# Nanobody design against a thioredoxin-like protein

The target is a thioredoxin-like fold domain-containing protein from Chitinophagaceae, possibly just one domain of it.

Target sequence: MSFAELDWQMTKEKKYVVVYIRSKHCTYCLMQEAQLRKNSHLKLRLERDFYFVEGKAEEDSVIVFDHTAYGNPDPQNPRQVNDFVTVYGKDKEGMVGYPLWLYFDKNYRLLLRFYGLMPPENILKILDRISAVSGEQ

Starting nanobody: QVQLQESGGGLVQAGGSLRLSCAGSGRTSGIDAMAWFRQAPGKEREFVSSIYFLLGVAVYRDSVKGRFTIARDNAANAVYLQMNSLKPEDTAVYYCAAADVRERRQYWGQGTQVTVSS

The two are predicted to dock like this:
């Protein structure tokens, strides 16, 4: 789903959120997306048990997330990233890697951040841990 | 309670234009966003566009960017969707939605049919 759809779904029913951000010209993103297409069990887990949001780092449209608007500060620069990535994607050294995997709780609080190609089995282990915790609601 | 009423749907030829309207009534003072969704037969409801009143921004589904414009009526809790360059794949029932973020409530209209013929 898109970020815009997420905002409306979270108003209706709160779930944990998984955000996948690709960049332009990202070989690991192409590989990750191929793995997601081939693994129907993982895709079903992401789409049924979570809100699964897919976006691009260079998004030039406004992203609304947790009642905050994130713009692209230089939309004429095709390599400029959206401020969503600047706020949520940077590590302690100010670096971002792609694909970007972000995990949020029901209140939009960031739980986990991972960079690069993630094996489907590792993604499933993360989802299983989150499902065990969220089932205690 | 908030009630939403859509209008402006109909039959139009491809390349044509339509303007949908949605008027809110009832306890509308807490509404801080309004949106359009659509549903084609046998498909899931999908997001089209929304407008956020306090943030002052509009967002669009990629497939309608540059063709559709959402705007607020300044005098009311009402919005319209200007749909230009319509395509057969835009054929759907269009639903208006409103959100009260503080109360965590959504309100939905009954929908208006848009049919785009080739």
């Amino acid at each position: 789903m898109s970020f815009a759809e997420l905002d409306w779904q979270m108003t209706k029913e709160k779930k944990y959120v998984v955000v996948y951000i690709r960049s332009k010209h990202c070989t690991y993103c192409l590989m990750q997306e191929a793995q997601l297409r081939k693994n129907s069990h993982l895709k079903l887990r992401l789409e049924r048990d979570f809100y699964f949001v897919e976006g691009k780092a260079e998004e030039d449209s406004v992203i609304v997330f947790d009642h905050t608007a994130y713009g692209n500060p230089d939309p004429q620069n095709p390599r400029q990233v959206n401020d969503f990535v600047t706020v949520y994607g940077k590590d302690k050294e100010g670096m971002v890697g792609y694909p970007l995997w972000l995990y949020f709780d029901k209140n939009y609080r960031l739980l986990l951040r991972f960079y690069g190609l993630m094996p489907p089995e590792n993604i499933l282990k993360i989802l299983d841990r989150i499902s065990a915790v969220s089932g205690e609601q | 309670q908030v009630q939403l009423q859509e209008s402006g749907g109909g039959l139009v030829q491809a390349g044509g234009s339509l303007r949908l309207s949605c008027a809110g009534s009832g306890r509308t003072s807490g509404i801080d966003a309004m949106a359009w969704f659509r549903q084609a037969p046998g498909k899931e409801r999908e997001f089209v566009s929304s407008i956020y009143f306090l943030l002052g921004v509009a967002v669009y589904r990629d497939s309608v960017k540059g063709r559709f414009t959402i705007a607020r009526d300044n005098a009311a809790n009402a919005v319209y969707l200007q749909m230009n360059s319509l395509k057969p794949e835009d054929t759907a029932v269009y639903y208006c939605a409103a959100a009260d973020v503080r109360e965590r409530r959504q309100y939905w209209g009954q929908g208006t049919q848009v049919t785009v013929s080739s």

The site spans a target helix (Ala4, Glu5, Asp7, Trp8, Thr11, Lys12) and a stretch of strand and loop from Glu59 to Ala69. Numbering is sequential along each chain, with no antibody scheme. All structures and effects on binding are computed, not measured.

## 1. R105K

Would dropping R105K from the panel mean missing a better binder?

Prediction: No, it binds about the same and is set aside. Arginine and lysine are both positive, and either one only grazes target Thr11 from this CDR3 position.

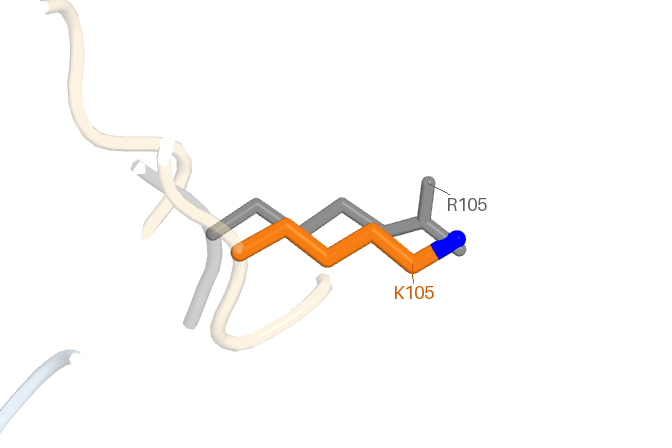
R105K, with no target residue close enough to draw; close-ups show old side chains gray, new ones orange and target residues blue. In every panel, a dashed line is a polar contact in that particular model; some don't hold up in repeat predictions, and the text doesn't count them.

## 2. R104G

Is binding worse or better with R104G?

Prediction: Better, and this variant becomes the current lead. Arg104 in CDR3 lies against target Lys14, pairing two positive charges, whereas glycine just brushes target Thr11. Removing the side chain may relieve an awkward contact or free the loop.

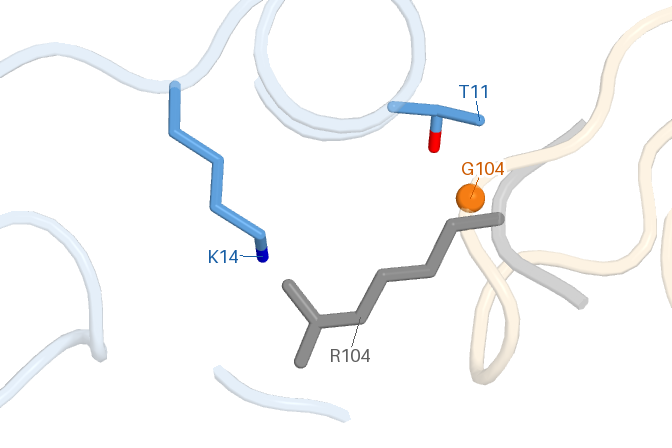
R104G with target Thr11 and Lys14.

## 3. A99V

Is binding lost with A99V?

Prediction: Yes, it declines sharply. Ala99 in CDR3 rests on target Trp8. Valine keeps that contact and adds target Thr11, but its branched side chain probably crowds a snug space.

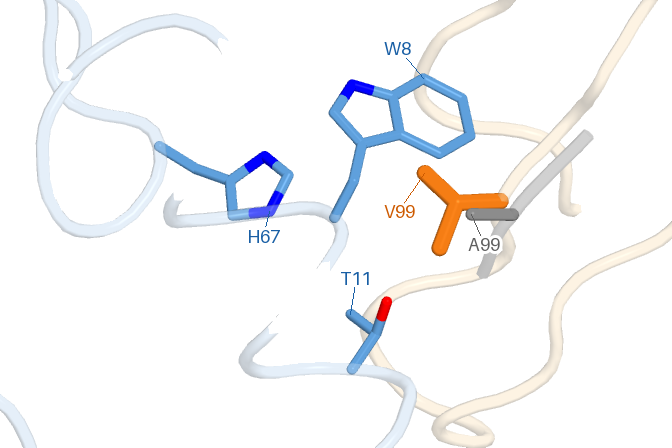
A99V with target Trp8, Thr11 and His67.

## 4. L55N

Is the L55N variant going to bind worse?

Prediction: Yes, much worse. Leu55 in CDR2 lies against target Val64 and His67. Polar asparagine leaves both and only skims target Ala69, suggesting that this patch needs leucine's nonpolar reach.

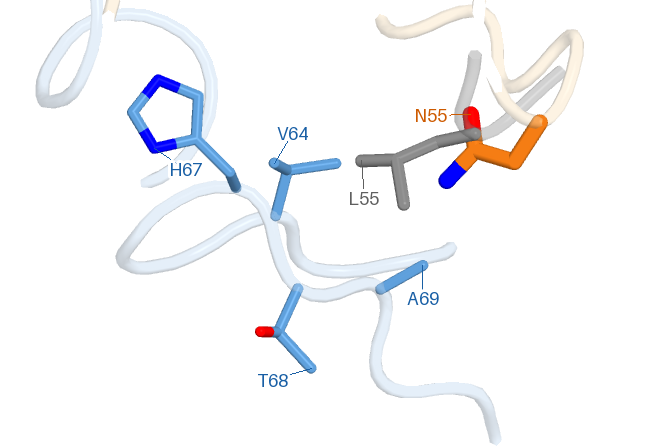
L55N with target Val64, His67, Thr68 and Ala69.

## 5. L55V and A99L

Would skipping L55V with A99L mean missing a better binder?

Prediction: No, binding falls steeply. The shorter Val55 makes no consistent target contact, while Leu99 presses on target Trp8 and Thr11, as valine did. Binder Gln106 also loses target Lys12. Either change could be responsible.

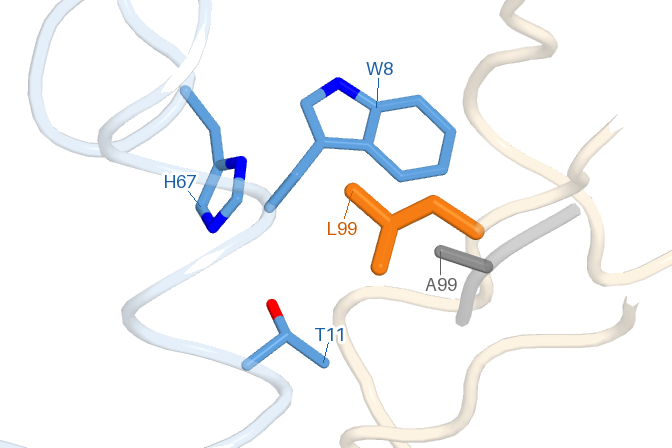
A99L with target Trp8, Thr11 and His67.

## 6. A35V and R105N

Is binding worse or better with A35V and R105N?

Prediction: Far worse, and no reliable binding arrangement emerges. In the current lead, Ala35 in CDR1 touches target Trp8, while Arg105 is peripheral. Crowding by valine is plausible, but neither change is tested alone.

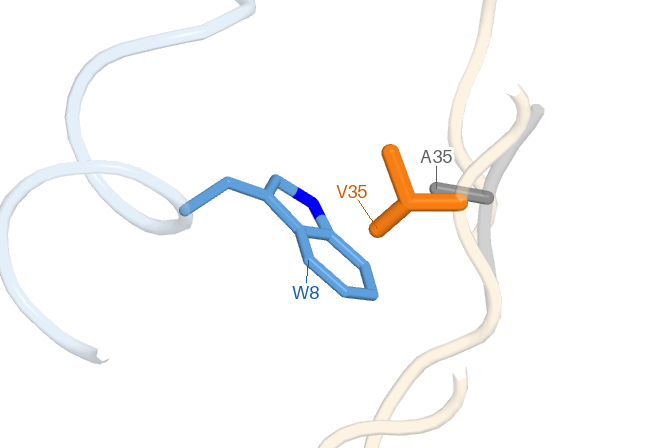
A35V with target Trp8, the variant laid onto the earlier design's pose.

## 7. V101A

Does V101A cost any binding?

Prediction: Yes, binding declines. Val101 in CDR3 sits against target His67, which alanine hardly reaches. That is the visible difference, though it need not be the cause.

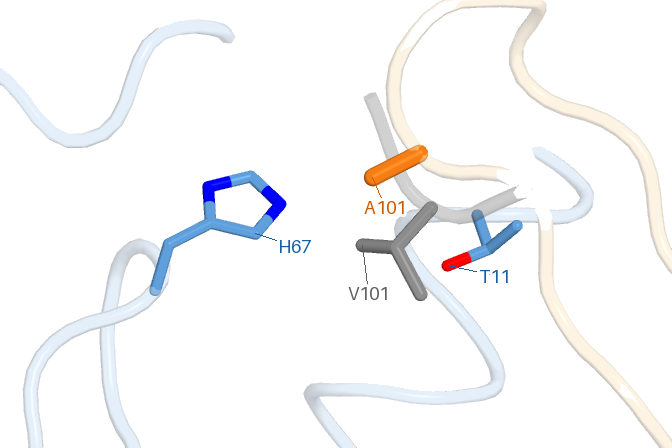
V101A with target Thr11 and His67.

## 8. G104L

Will the G104L variant bind worse?

Prediction: Yes, worse, even though binder Gln106 gains a hydrogen bond to target Thr11. Leucine restores the contact with target Lys14 that arginine made. Since leucine is uncharged, bulk or lost flexibility probably matters here, beyond any repulsion.

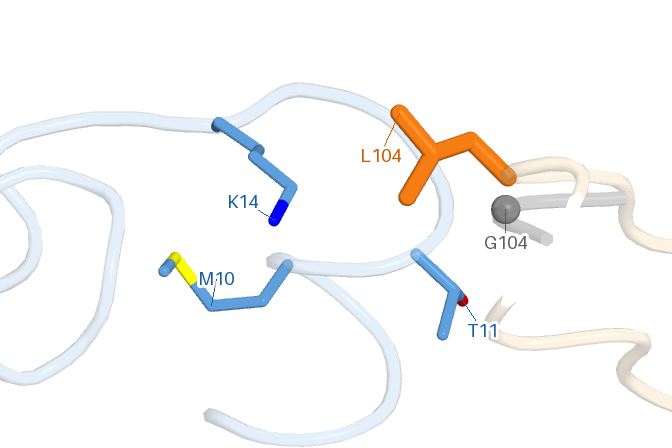
G104L with target Met10, Thr11 and Lys14.

## 9. A33R

I'm tempted to drop A33R. Would I miss a better binder?

Prediction: Yes, it binds better and becomes the current lead, retaining R104G. Ala33 in CDR1 scarcely reaches target Trp8. Arginine lies against that ring, forms a salt bridge with target Asp7 and hydrogen-bonds to target His67, so it may help by occupying unused space. Binder Gln106 trades packing on target Thr11 for a hydrogen bond, while binder Phe47 and Val59 each lose a contact.

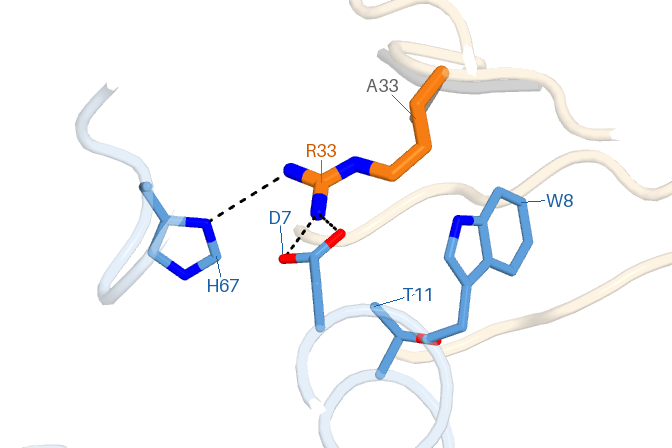
A33R with target Asp7, Trp8, Thr11 and His67.

## 10. Y52W and A97F

Do Y52W and A97F make binding worse or better?

Prediction: Much worse, with no dependable model of the complex. Tyr52 in CDR2 hydrogen-bonds to target Asp7 and touches target Val64, while Ala97 in CDR3 meets target Trp8. Both replacements are bulkier, and either might disrupt the fit.

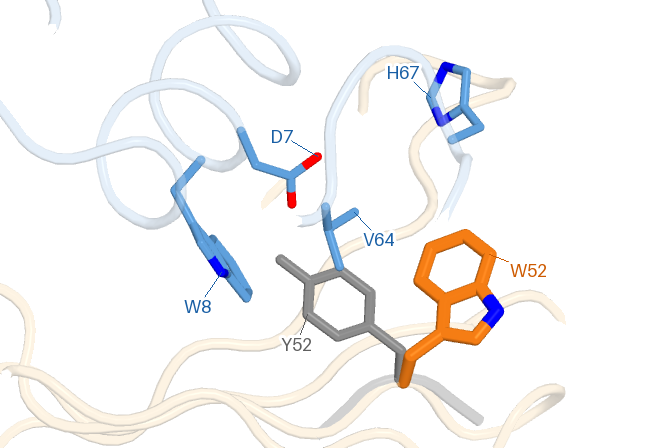
Y52W with target Asp7, Trp8, Val64 and His67, the variant laid onto the earlier design's pose.

## 11. V101S

Is binding lost with V101S?

Prediction: No, it is preserved, and the current lead stays. Serine gives up valine's packing on target His67, only brushing it and target Thr11, while binder Trp108 gains contact with target Trp8. The contacts do not clearly explain why serine is tolerated when alanine, on an earlier lead, is not.

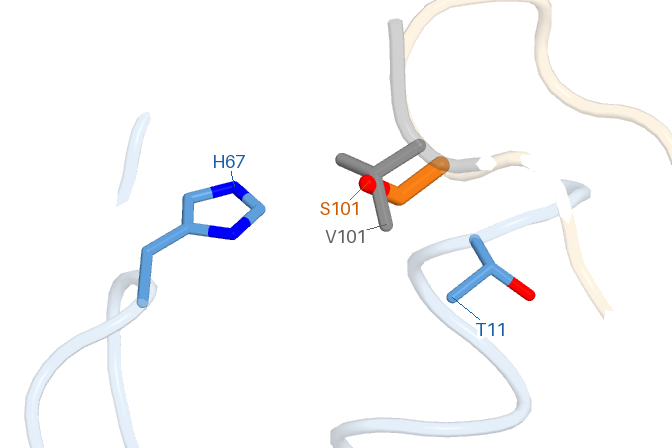
V101S with target Thr11 and His67.

## 12. R33I and Q106I

Is the variant with R33I and Q106I going to bind worse?

Prediction: No, about equally, and neither change is adopted here. Ile33 touches target His67 but loses arginine's polar bonds and Trp8 contact. Ile106 in CDR3 lies on target Trp8 and Lys12, without glutamine's hydrogen bonds to Thr11 and the Trp8 backbone. New nonpolar contacts, including binder Val59 with target Ala4 and Val64, may compensate.

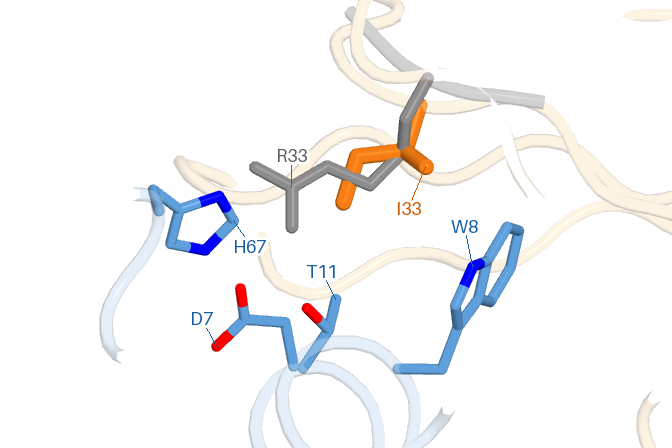
R33I with target Asp7, Trp8, Thr11 and His67.

## 13. R33I and R105K

Would leaving out R33I with R105K mean missing a better binder?

Prediction: Yes, it binds better, and both changes enter the current lead. Ile33 rests on target Trp8 and His67, so the salt bridge appears dispensable. Binder Tyr52 gains target His67 and binder Val59 gains target Ala4 and Val64, though binder Val57 loses target Ala69 and binder Gln106 its bond to target Thr11.

Lys105 remains peripheral and was neutral earlier. That points toward isoleucine, but R33I is never tested alone.

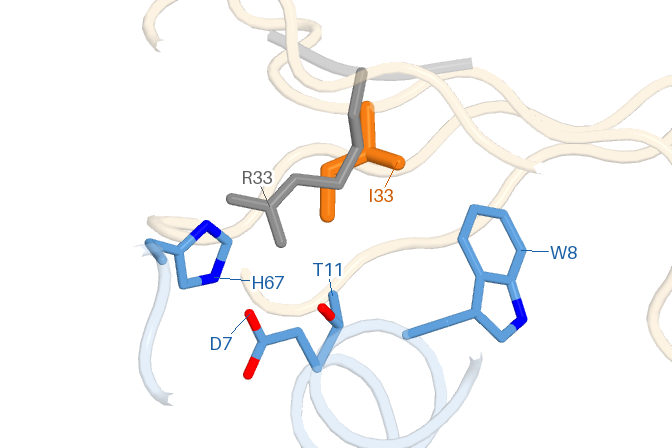
R33I with target Asp7, Trp8, Thr11 and His67.

## 14. S50Y

Is binding worse or better with S50Y?

Prediction: Far worse. Ser50 in CDR2 only grazes target Ala4. Tyrosine lies against that residue and hydrogen-bonds to its backbone, yet the ring is probably too large to let the helix settle.

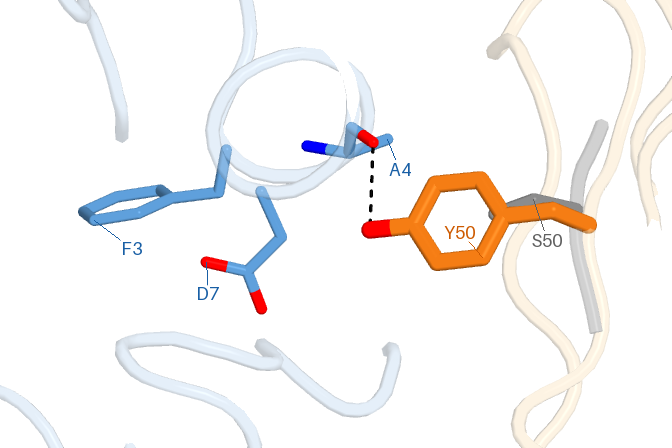
S50Y with target Phe3, Ala4 and Asp7.

## 15. G104N and Q106N

Is binding lost with G104N and Q106N?

Prediction: Yes, it drops steeply. Asn104 puts a side chain back near target Met10, Thr11 and Lys14. Asn106, one carbon shorter than glutamine, still touches target Trp8 but loses the backbone hydrogen bond and target Lys12. Both changes could contribute.

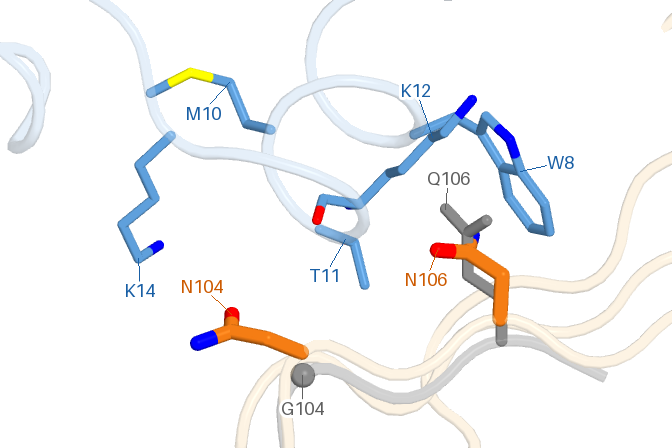
Q106N and G104N with target Trp8, Met10, Thr11, Lys12 and Lys14.

## 16. Y52H

Will the Y52H variant bind worse?

Prediction: Yes, much worse. Tyr52 hydrogen-bonds to target Asp7 and packs against it, Val64 and His67. Histidine makes only glancing contact with all three, and binder Ile33 and Val59 each lose a contact. The smaller ring seems unable to span this patch.

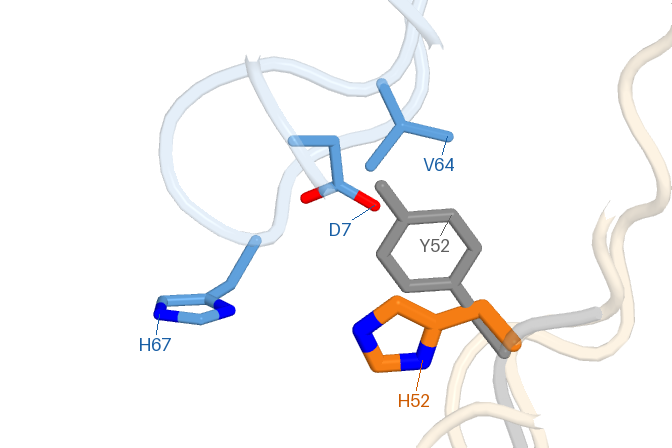
Y52H with target Asp7, Val64 and His67.

## 17. Y52E

Would dropping Y52E mean missing a better binder?

Prediction: No, binding declines sharply and no trustworthy complex is modelled. Glutamate removes tyrosine's ring and hydroxyl and would bring negative charge near target Asp7, all likely drawbacks.

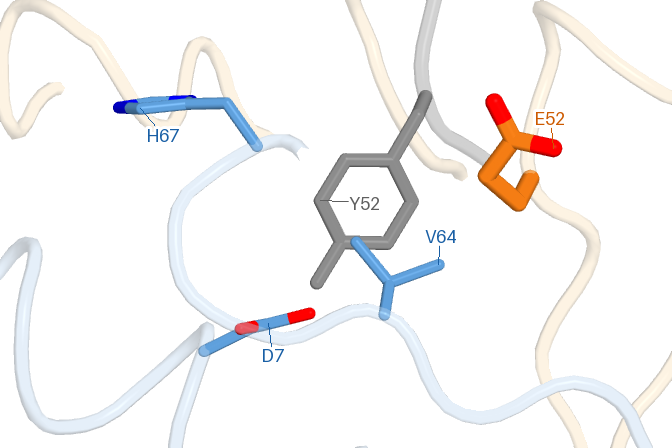
Y52E with target Asp7, Val64 and His67.

## What this target wants from a binder

The best design is variant 13, carrying A33I, R104G and R105K relative to the start. It is predicted to bind far better than the starting nanobody, with a confidently modelled interface.

Final sequence: QVQLQESGGGLVQAGGSLRLSCAGSGRTSGIDIMAWFRQAPGKEREFVSSIYFLLGVAVYRDSVKGRFTIARDNAANAVYLQMNSLKPEDTAVYYCAAADVREGKQYWGQGTQVTVSS

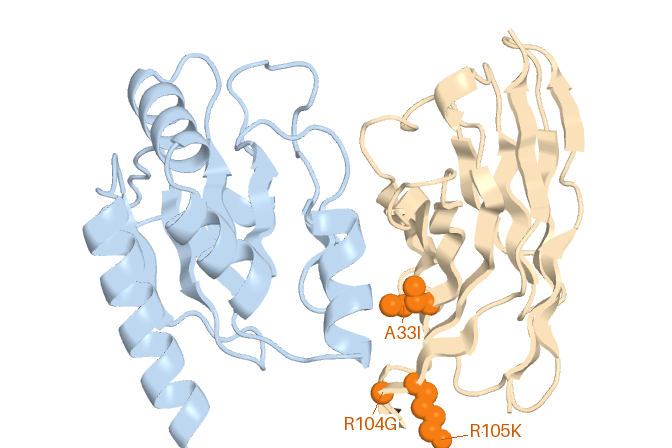
The final complex, target pale blue and binder pale orange, with side chains that differ from the start as orange spheres.

The predictions favor a close nonpolar pocket around target Trp8, lined by binder Ile33, Ala35, Phe37, Ala97, Ala99 and Trp108. Position 33 does well with a side chain reaching target Trp8 and His67. Position 99 favors alanine, and paired changes hint that 35 and 97 should also stay small.

In CDR2, the predictions favor Tyr52, which links target Asp7 to Val64 and His67, with a long nonpolar Leu55 nearby and a small residue at 50. In CDR3, they favor glycine at 104 and accept valine or serine at 101. Gln106 reaches the target's Trp8 backbone and Lys12, although isoleucine is tolerated in one pairing. Framework Lys65 forms a salt bridge with target Glu59, but its importance is untested.

The changes to avoid, by these predictions, are added bulk at 50, 99 or 104, histidine or glutamate at 52, asparagine at 55 and alanine at 101.